# Fitting a minibinder to a DUF3237 family protein

The target, from Pseudomonadota: MMFPTLDDDSARFGLRLALRLAVTLGPDEEMGACAGGLRRNYPITGGCFVGRNIRGAVIGSGADISVLRPDGICEVDALYRIRAEDGTIIVVHNHGLYDAPEFGPRGRDYLVTRPAFIAPTGQHDWLNRSLFIGTVDDIEGGVLVSCYEVHRSQAA

The starting binder, 90 residues long: SKKMIEAFMILFREMLNQGDDIEYKVDFTIEQDGDDIIIYLKIYDADDPSDSEDYTFKLNKKTKEASLSKPHKDVSFFFGILKDVLFNLN

Computed backbone of the complex, before any changes:
């Protein structure tokens, strides 16, 4: 008996840019070998962001708490706060998987995250009502983070 | 750093272009003159690059004083944040 092939229906999902952040990082904090892998942290020191009907600053007191797992995959795990121009404080939790060719013979270019938000009830709470995926791009002194809202395509 | 300023300019341009009626371009040049950081900013319609709005932002690293050559709410907002970032990096 042959297994059936999967029909690719990925067009059921779409992405819409929601938020982009320029995040500054401090000097890395190498912890070395720990029970779950090699650990390194990156303090978050500031930055700015723009999104749908929202803009503001990154509050400098969070960090990316990362681990390189024994299987060669790096987990990024950033937790920080942003402040919108209207004064609203929003928590950002950005967790993801990071791989690179230099991480081993199975390494590949891959960095995809699942950013999540804690926004207070009000004009920005749409951030609490969707799932997001994201990318992280290195820049000198920090990273550029892009967050895309995941939605379902309309059924006819 | 220069790349962080570039990232701020990307975000500023994206803010200007949240509507679809006009595509704005943002060109900039960074100079250092002693303790002064000077950013020359040109904002223009992609379809009419000869008609631009020009701004000069100056920041003194020693006194922490900043100025903008003419008022603009959005330019002032982003450069306020940029000032805080650049000051804390030095």
């Amino acid at each position: 008996m042959m297994f059936p092939t999967l029909d690719d229906d990925s067009a059921r999902f779409g992405l819409r840019l929601a938020l982009r952040l320029a995040v500054t990082l401090g000097p890395d904090e190498e912890m070395g070998a720990c029970a779950g892998g090699l650990r390194r942290n990156y303090p978050i020191t500031g930055g700015c962001f723009v999104g749908r009907n929202i803009r503001g600053a990154v509050i400098g007191s969070g960090a990316d708490i990362s681990v390189l797992r024994p299987d060669g995959i790096c987990e990024v795990d950033a937790l920080y706060r942003i402040r919108a121009e209207d004064g609203t404080i929003i928590v950002v939790h950005n967790h993801g998987l990071y791989d690179a060719p230099e991480f081993g013979p199975r390494g590949r270019d891959y960095l995809v995250t699942r950013p999540a938000f804690i926004a207070p009830t009000g004009q920005h709470d749409w951030l609490n009502r969707s799932l997001f995926i994201g990318t992280v791009d290195d820049i000198e002194g920090g990273v550029l983070v892009s967050c895309y809202e995941v939605h379902r395509s309309q059924a006819a | 750093s220069k790349k962080m300023i570039e990232a701020f300019m990307i975000l500023f341009r994206e803010m200007l272009n949240q509507g679809d009626d006009i595509e704005y371009k943002v060109d900039f040049t960074i100079e250092q003159d002693g303790d002064d950081i000077i950013i020359y900013l040109k904002i223009y319609d992609a379809d009419d690059p000869s008609d631009s709005e020009d701004y000069t932002f100056k920041l003194n690293k020693k006194t922490k004083e900043a100025s903008l050559s003419k008022p603009h709410k959005d330019v002032s907002f982003f450069f306020g944040i940029l000032k805080d970032v650049l000051f804390n990096l030095n």

The site is mostly strand surface. Small target residues, including A22, G47, C48 and G56, lie among the charged R20, R55, E85 and E140, and two binder helices rest against them. All structures and binding outcomes here come from computation, not experiment. Each candidate is built from, and compared with, the best design so far, called the reference.

## 1. S1M, I10F, L11V, F77Y

Q: Binder S1 touches target E140, L11 target R20–A22 and C48, and F77 target R55, G56 and E85; I10 has no steady contact. What should these substitutions do to binding?

A: Strengthen it greatly, by prediction, making this the reference. Binder F10 reaches target R20 and L144, while V11 shifts to target C48, F49 and V50. M1 and Y77 keep their positions' partners. The first helix may fit better, though no substitution is isolated.

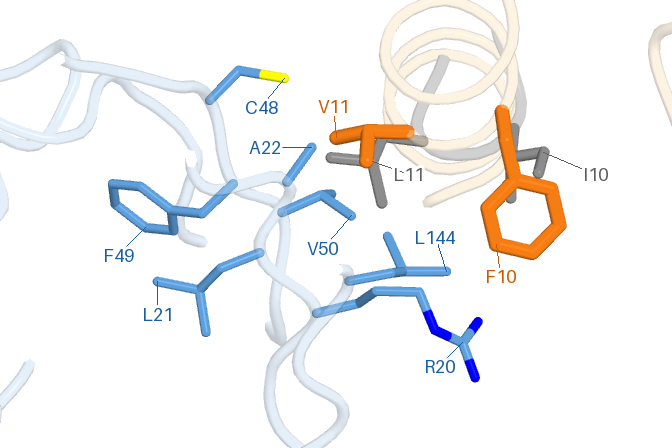
L11V and I10F (old side chains gray, new orange) beside target R20, C48, V50 and L144 (blue). Each close-up shows one of several predicted models, with close polar atoms joined by dashes; the text counts only contacts that most of the models share.

## 2. M4N, Q18S, Y77F, I81K

Q: Binder M4 grazes target E140, Q18 hydrogen-bonds to the backbone of target G51 and I54, Y77 meets target R55, and I81 covers target C48, G56 and A57. Are these substitutions worth keeping?

A: No, predicted binding declines sharply, and no reliable arrangement emerges. Lysine at 81 plausibly buries a charge against an uncharged patch.

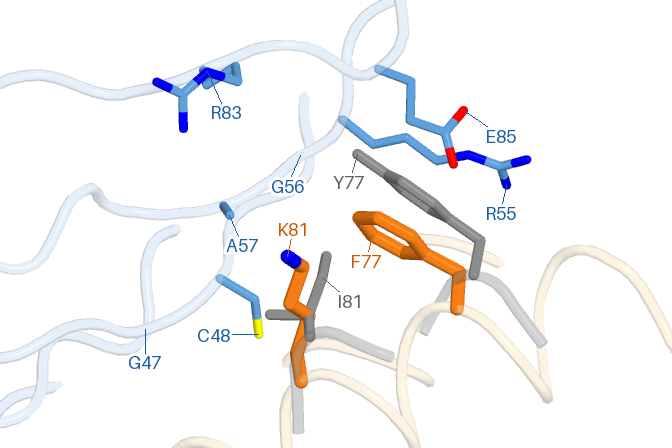
Y77F and I81K beside target C48, R55, G56 and E85.

## 3. K3M, F8Q, F10M, I81K

Q: Binder K3 touches target E140, F8 spans target A22, T24, G47 and C48, F10 meets target L144, and I81 target A57. How does the interaction change?

A: The modelled interaction is greatly diminished, with the binder's placement uncertain. Polar residues at 8 and 81 probably spoil the hydrophobic packing.

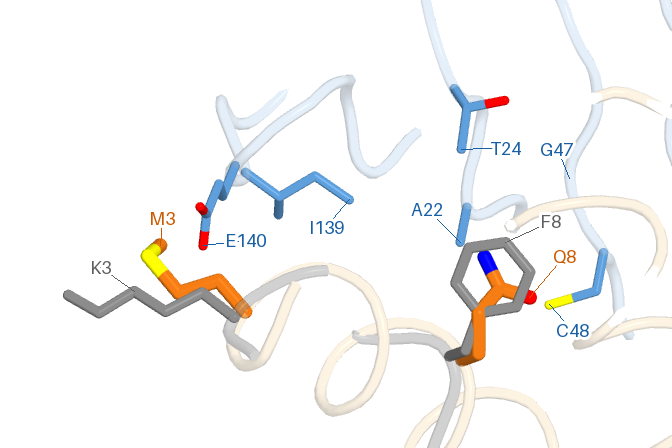
F8Q and K3M, overlaid on the reference pose, beside target A22, C48 and E140.

## 4. M4S, F8H, L59F

Q: Binder M4 grazes target T24 and E140, F8 covers the patch around target A22, and L59 sits in a strand without steady contact. What's the verdict?

A: Unfavourable, with much weaker predicted binding. S4 still grazes its neighbours, but H8 retains only target C48. Lost packing may matter, as may an effect of F59 on the fold.

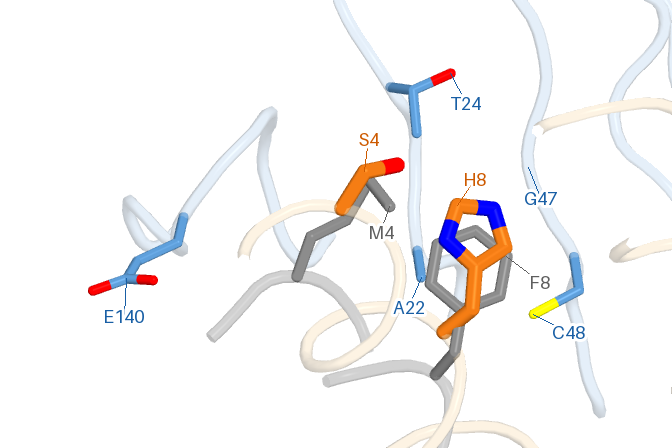
F8H and M4S beside target A22, T24, C48 and E140.

## 5. Y55F, K61R, S76T

Q: Binder Y55 (strand), K61 (loop) and S76 (second helix) have no lasting target contacts. Would these substitutions strengthen binding?

A: Yes, it is predicted to strengthen, and all three enter the reference. The new residues also lack steady partners, so contacts don't explain the gain.

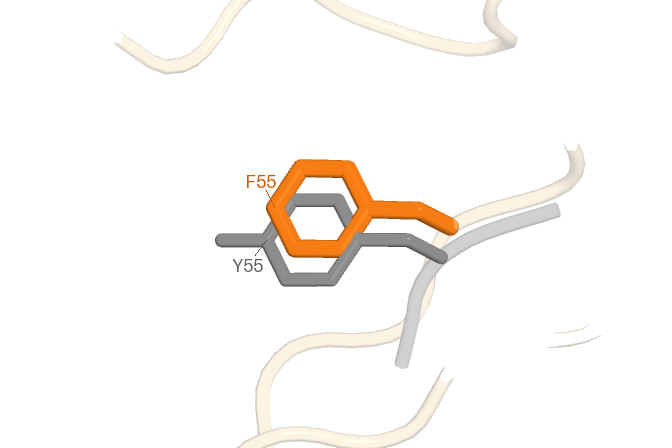
Y55F, with no target residue near enough to draw.

## 6. K2F, K73E, D74Q, I81F

Q: Binder K2 brushes target E140 and K73 target R55. D74 forms a salt bridge with that arginine, and I81 covers target G56. Gain, loss or no change?

A: A large predicted loss, without a dependable pose. Neutral glutamine cannot keep the salt bridge, and phenylalanine may be too bulky at 81.

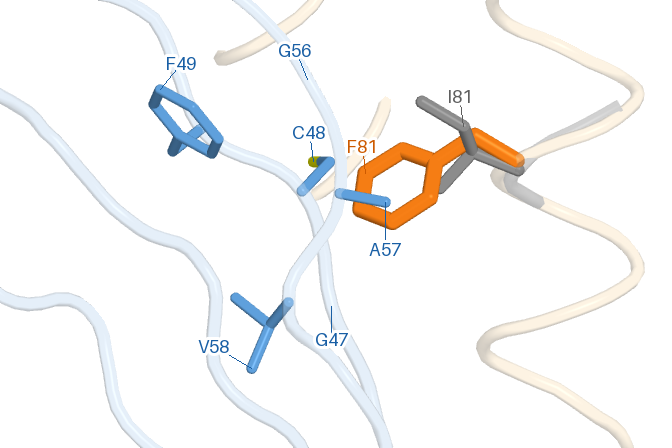
I81F, overlaid on the reference pose, beside target C48, G56 and A57.

## 7. M4A, Q18I, D74E, Y77E

Q: Binder M4 contacts target E140, Q18 bonds to target G51 and I54, and both D74 and Y77 engage target R55. What would you expect here?

A: Much weaker modelled binding, with no trustworthy placement. Isoleucine's side chain cannot hydrogen-bond, and E77 trades a ring for a negative charge near target E85; either could hurt.

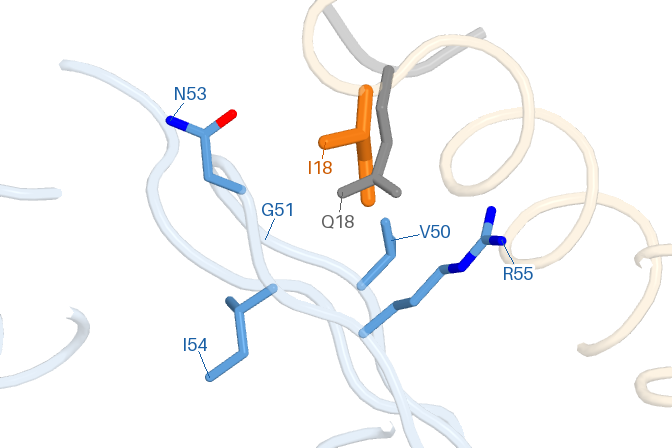
Q18I beside target V50, G51 and I54.

## 8. M4N, F10Y, E14D

Q: Binder M4 rests on target E140 and F10 on target R20 and L144. E14 touches target V50 and both packs and pairs charges with target R20. Is this candidate worth adopting?

A: No, computed binding falls steeply. Y10 keeps its partners and N4 bonds to target E140, but D14 holds only the salt bridge. Binder K3 and Q18 also lose hydrogen bonding. Charge pairing alone may be insufficient at 14.

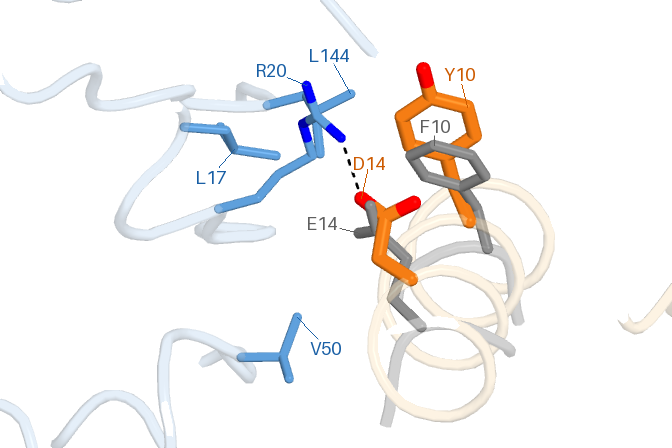
E14D and F10Y beside target R20, V50 and L144.

## 9. M4S, F8H, Q18E, D84N

Q: Binder M4 meets target E140, F8 the patch around target A22, and Q18 target V50, G51 and I54; D84 has no steady partner. How is the interaction altered?

A: It is predicted to diminish. S4 makes only glancing contact and H8 misses target T24, while E18 bonds to the backbone of target N53. Thinner packing at 4 and 8 may outweigh the new contacts.

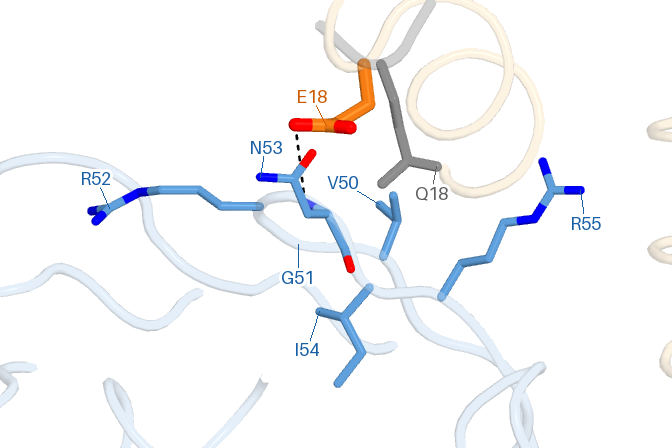
Q18E beside target V50, G51, R52 and N53.

## 10. K2N, F8W, Q18L, D74N

Q: Binder K2 skims target E140, F8 covers target G47 and C48, Q18 bonds to target G51, and D74 pairs with target R55. What's the verdict?

A: Unfavourable: predicted binding is far weaker and the pose uncertain. Possible causes include tryptophan's bulk and the removal of polar interactions at 18 and 74.

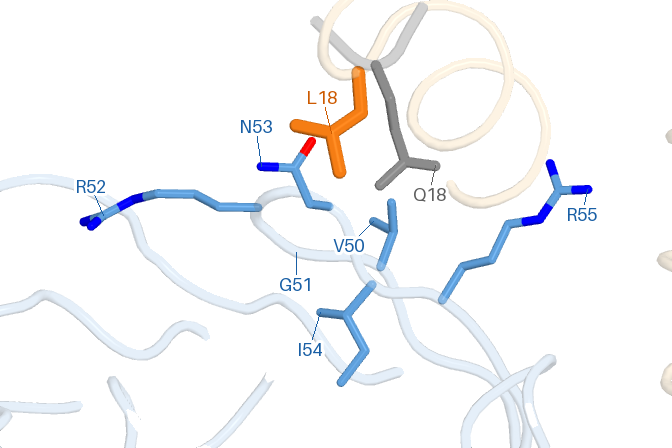
Q18L, overlaid on the reference pose, beside target G51, N53 and I54.

## 11. K3Y, E14L, F78R, I81K

Q: Binder K3 contacts target E140 and E14 pairs with target R20. F78 grazes target C48, which I81 covers. Would this candidate bind more strongly?

A: No, it is expected to bind far more weakly, and cannot be placed reliably. Leucine cannot form the salt bridge, and the new positive charges probably suit the uncharged patch poorly.

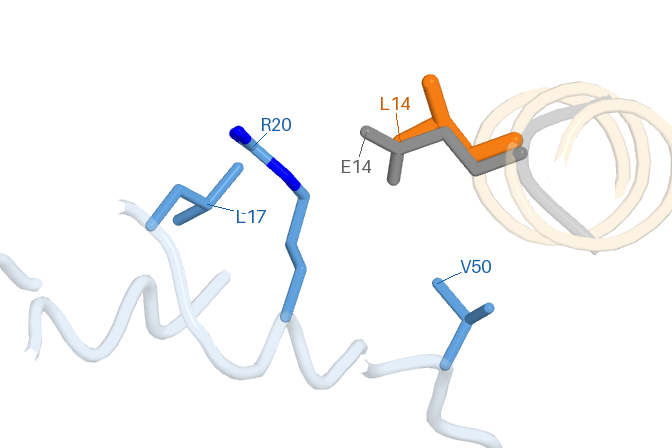
E14L, overlaid on the reference pose, beside target L17, R20 and V50.

## 12. V11Y, Q18E, Y77I

Q: Binder V11 nestles against target C48–V50, Q18 bonds to target G51, and Y77 lies across target R55, G56 and E85. Gain, loss or no change?

A: A heavy computed loss, with no convincing complex. Tyrosine may overfill the space at 11, while isoleucine lacks a ring's flat face at 77.

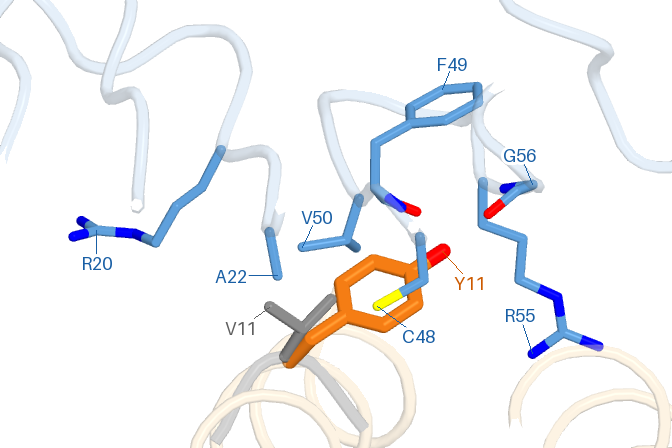
V11Y, overlaid on the reference pose, beside target C48, F49 and V50.

## 13. A7M, F10Y, V11T, Y77K

Q: Binder A7 touches target I139, F10 target L144, V11 target F49, and Y77 target R55. What might these substitutions do to binding?

A: Weaken it greatly, by prediction, leaving the pose unresolved. Methionine may crowd position 7, threonine puts a hydroxyl into a nonpolar contact, and lysine could repel target R55.

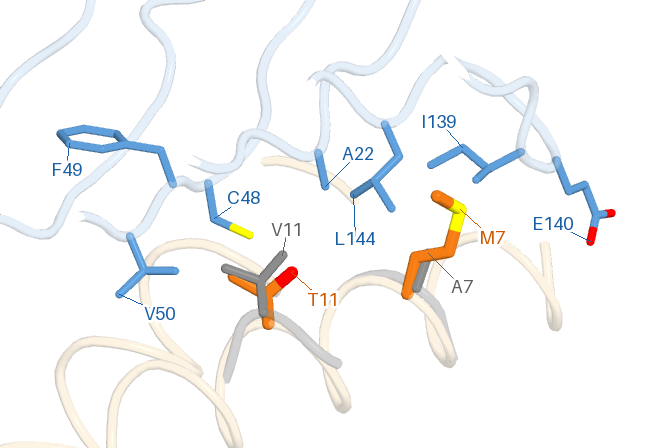
V11T and A7M, overlaid on the reference pose, beside target C48, V50 and I139.

## 14. M1L, K2A, M4K, F10A

Q: Binder M1, K2 and M4 gather around target E140, while F10 lies on target R20 and L144. Would these substitutions be worth keeping?

A: No, modelled binding drops sharply. L1 keeps its backbone bond, but K4 only skims the target, A10 has no steady contact, and binder F8 loses target A22 and T24. The first helix probably sits more loosely.

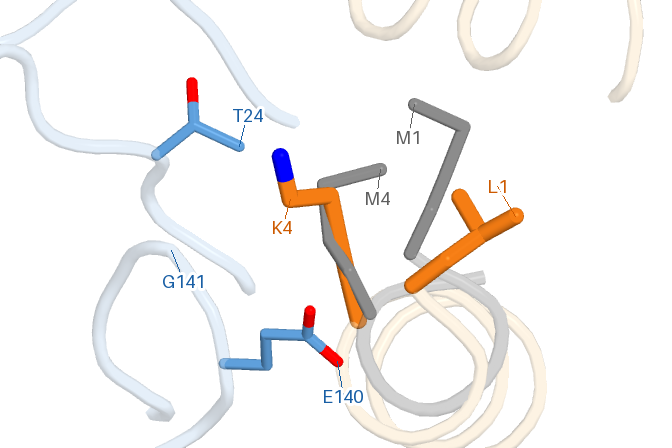
M4K and M1L beside target T24, E140 and G141.

## 15. M4L, Q18D, D20S, F57M

Q: Binder M4 contacts target E140, and Q18 target V50, G51 and I54; D20 and F57 lack steady partners. How does the interaction respond?

A: The predicted interaction is enhanced, and this becomes the reference. L4 reaches target T24 while keeping its backbone bond to target E140. D18 bonds to the backbone of target N53, and binder V85 meets target G47. Better packing may help, but the credit cannot be divided.

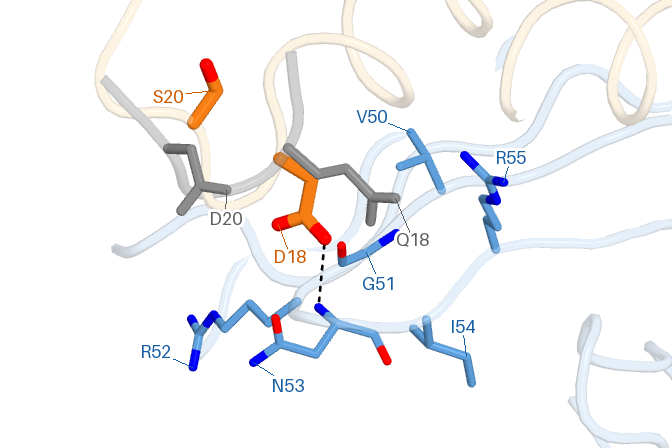
Q18D and D20S beside target G51, R52 and N53.

## 16. L4F, V11F, M15L

Q: Binder L4 touches target T24, V11 target C48–V50, and M15 target V50 and R55. What's the verdict?

A: Unfavourable, with far weaker computed binding and no credible placement. As with tyrosine, a ring at 11 may crowd the interface, though the other substitutions could contribute.

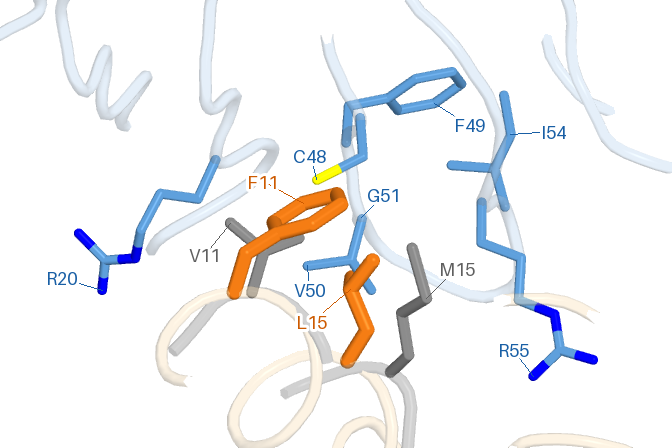
V11F and M15L, overlaid on the reference pose, beside target C48, V50 and R55.

## What this target wants

Candidate 15 is the best overall, with a confidently modelled interface and far better predicted binding than the start. It combines the substitutions of candidates 1, 5 and 15.

Its sequence: MKKLIEAFMFVFREMLNDGSDIEYKVDFTIEQDGDDIIIYLKIYDADDPSDSEDFTMKLNRKTKEASLSKPHKDVTYFFGILKDVLFNLN

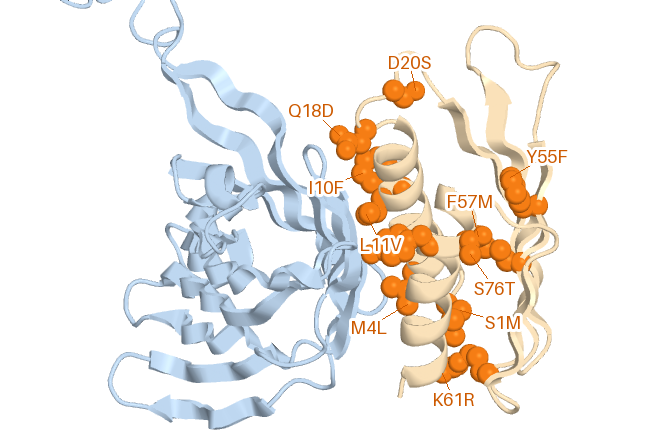
The final complex, target pale blue and binder pale orange, with side chains changed from the start as orange spheres.

The predictions favor a snug hydrophobic face on the binder's first helix: leucine at 4, small alanine at 7, phenylalanines at 8 and 10, compact valine at 11 and methionine at 15. On the second helix, they favor an aromatic at 77 over target R55, with aliphatic residues at 81 and 85 against the patch around target G47 and C48.

Polar contacts complete the modelled interface. Binder E14 and D74 pair with target R20 and R55 respectively, D18 hydrogen-bonds to target N53, and the binder's N-terminal backbone engages target E140.

Because substitutions always come in groups, individual preferences remain inferences. Still, the predictions argue against lysine at 81, rings at 11, replacing either interface phenylalanine, nonaromatic residues at 77, and removing the charge at 14 or 74.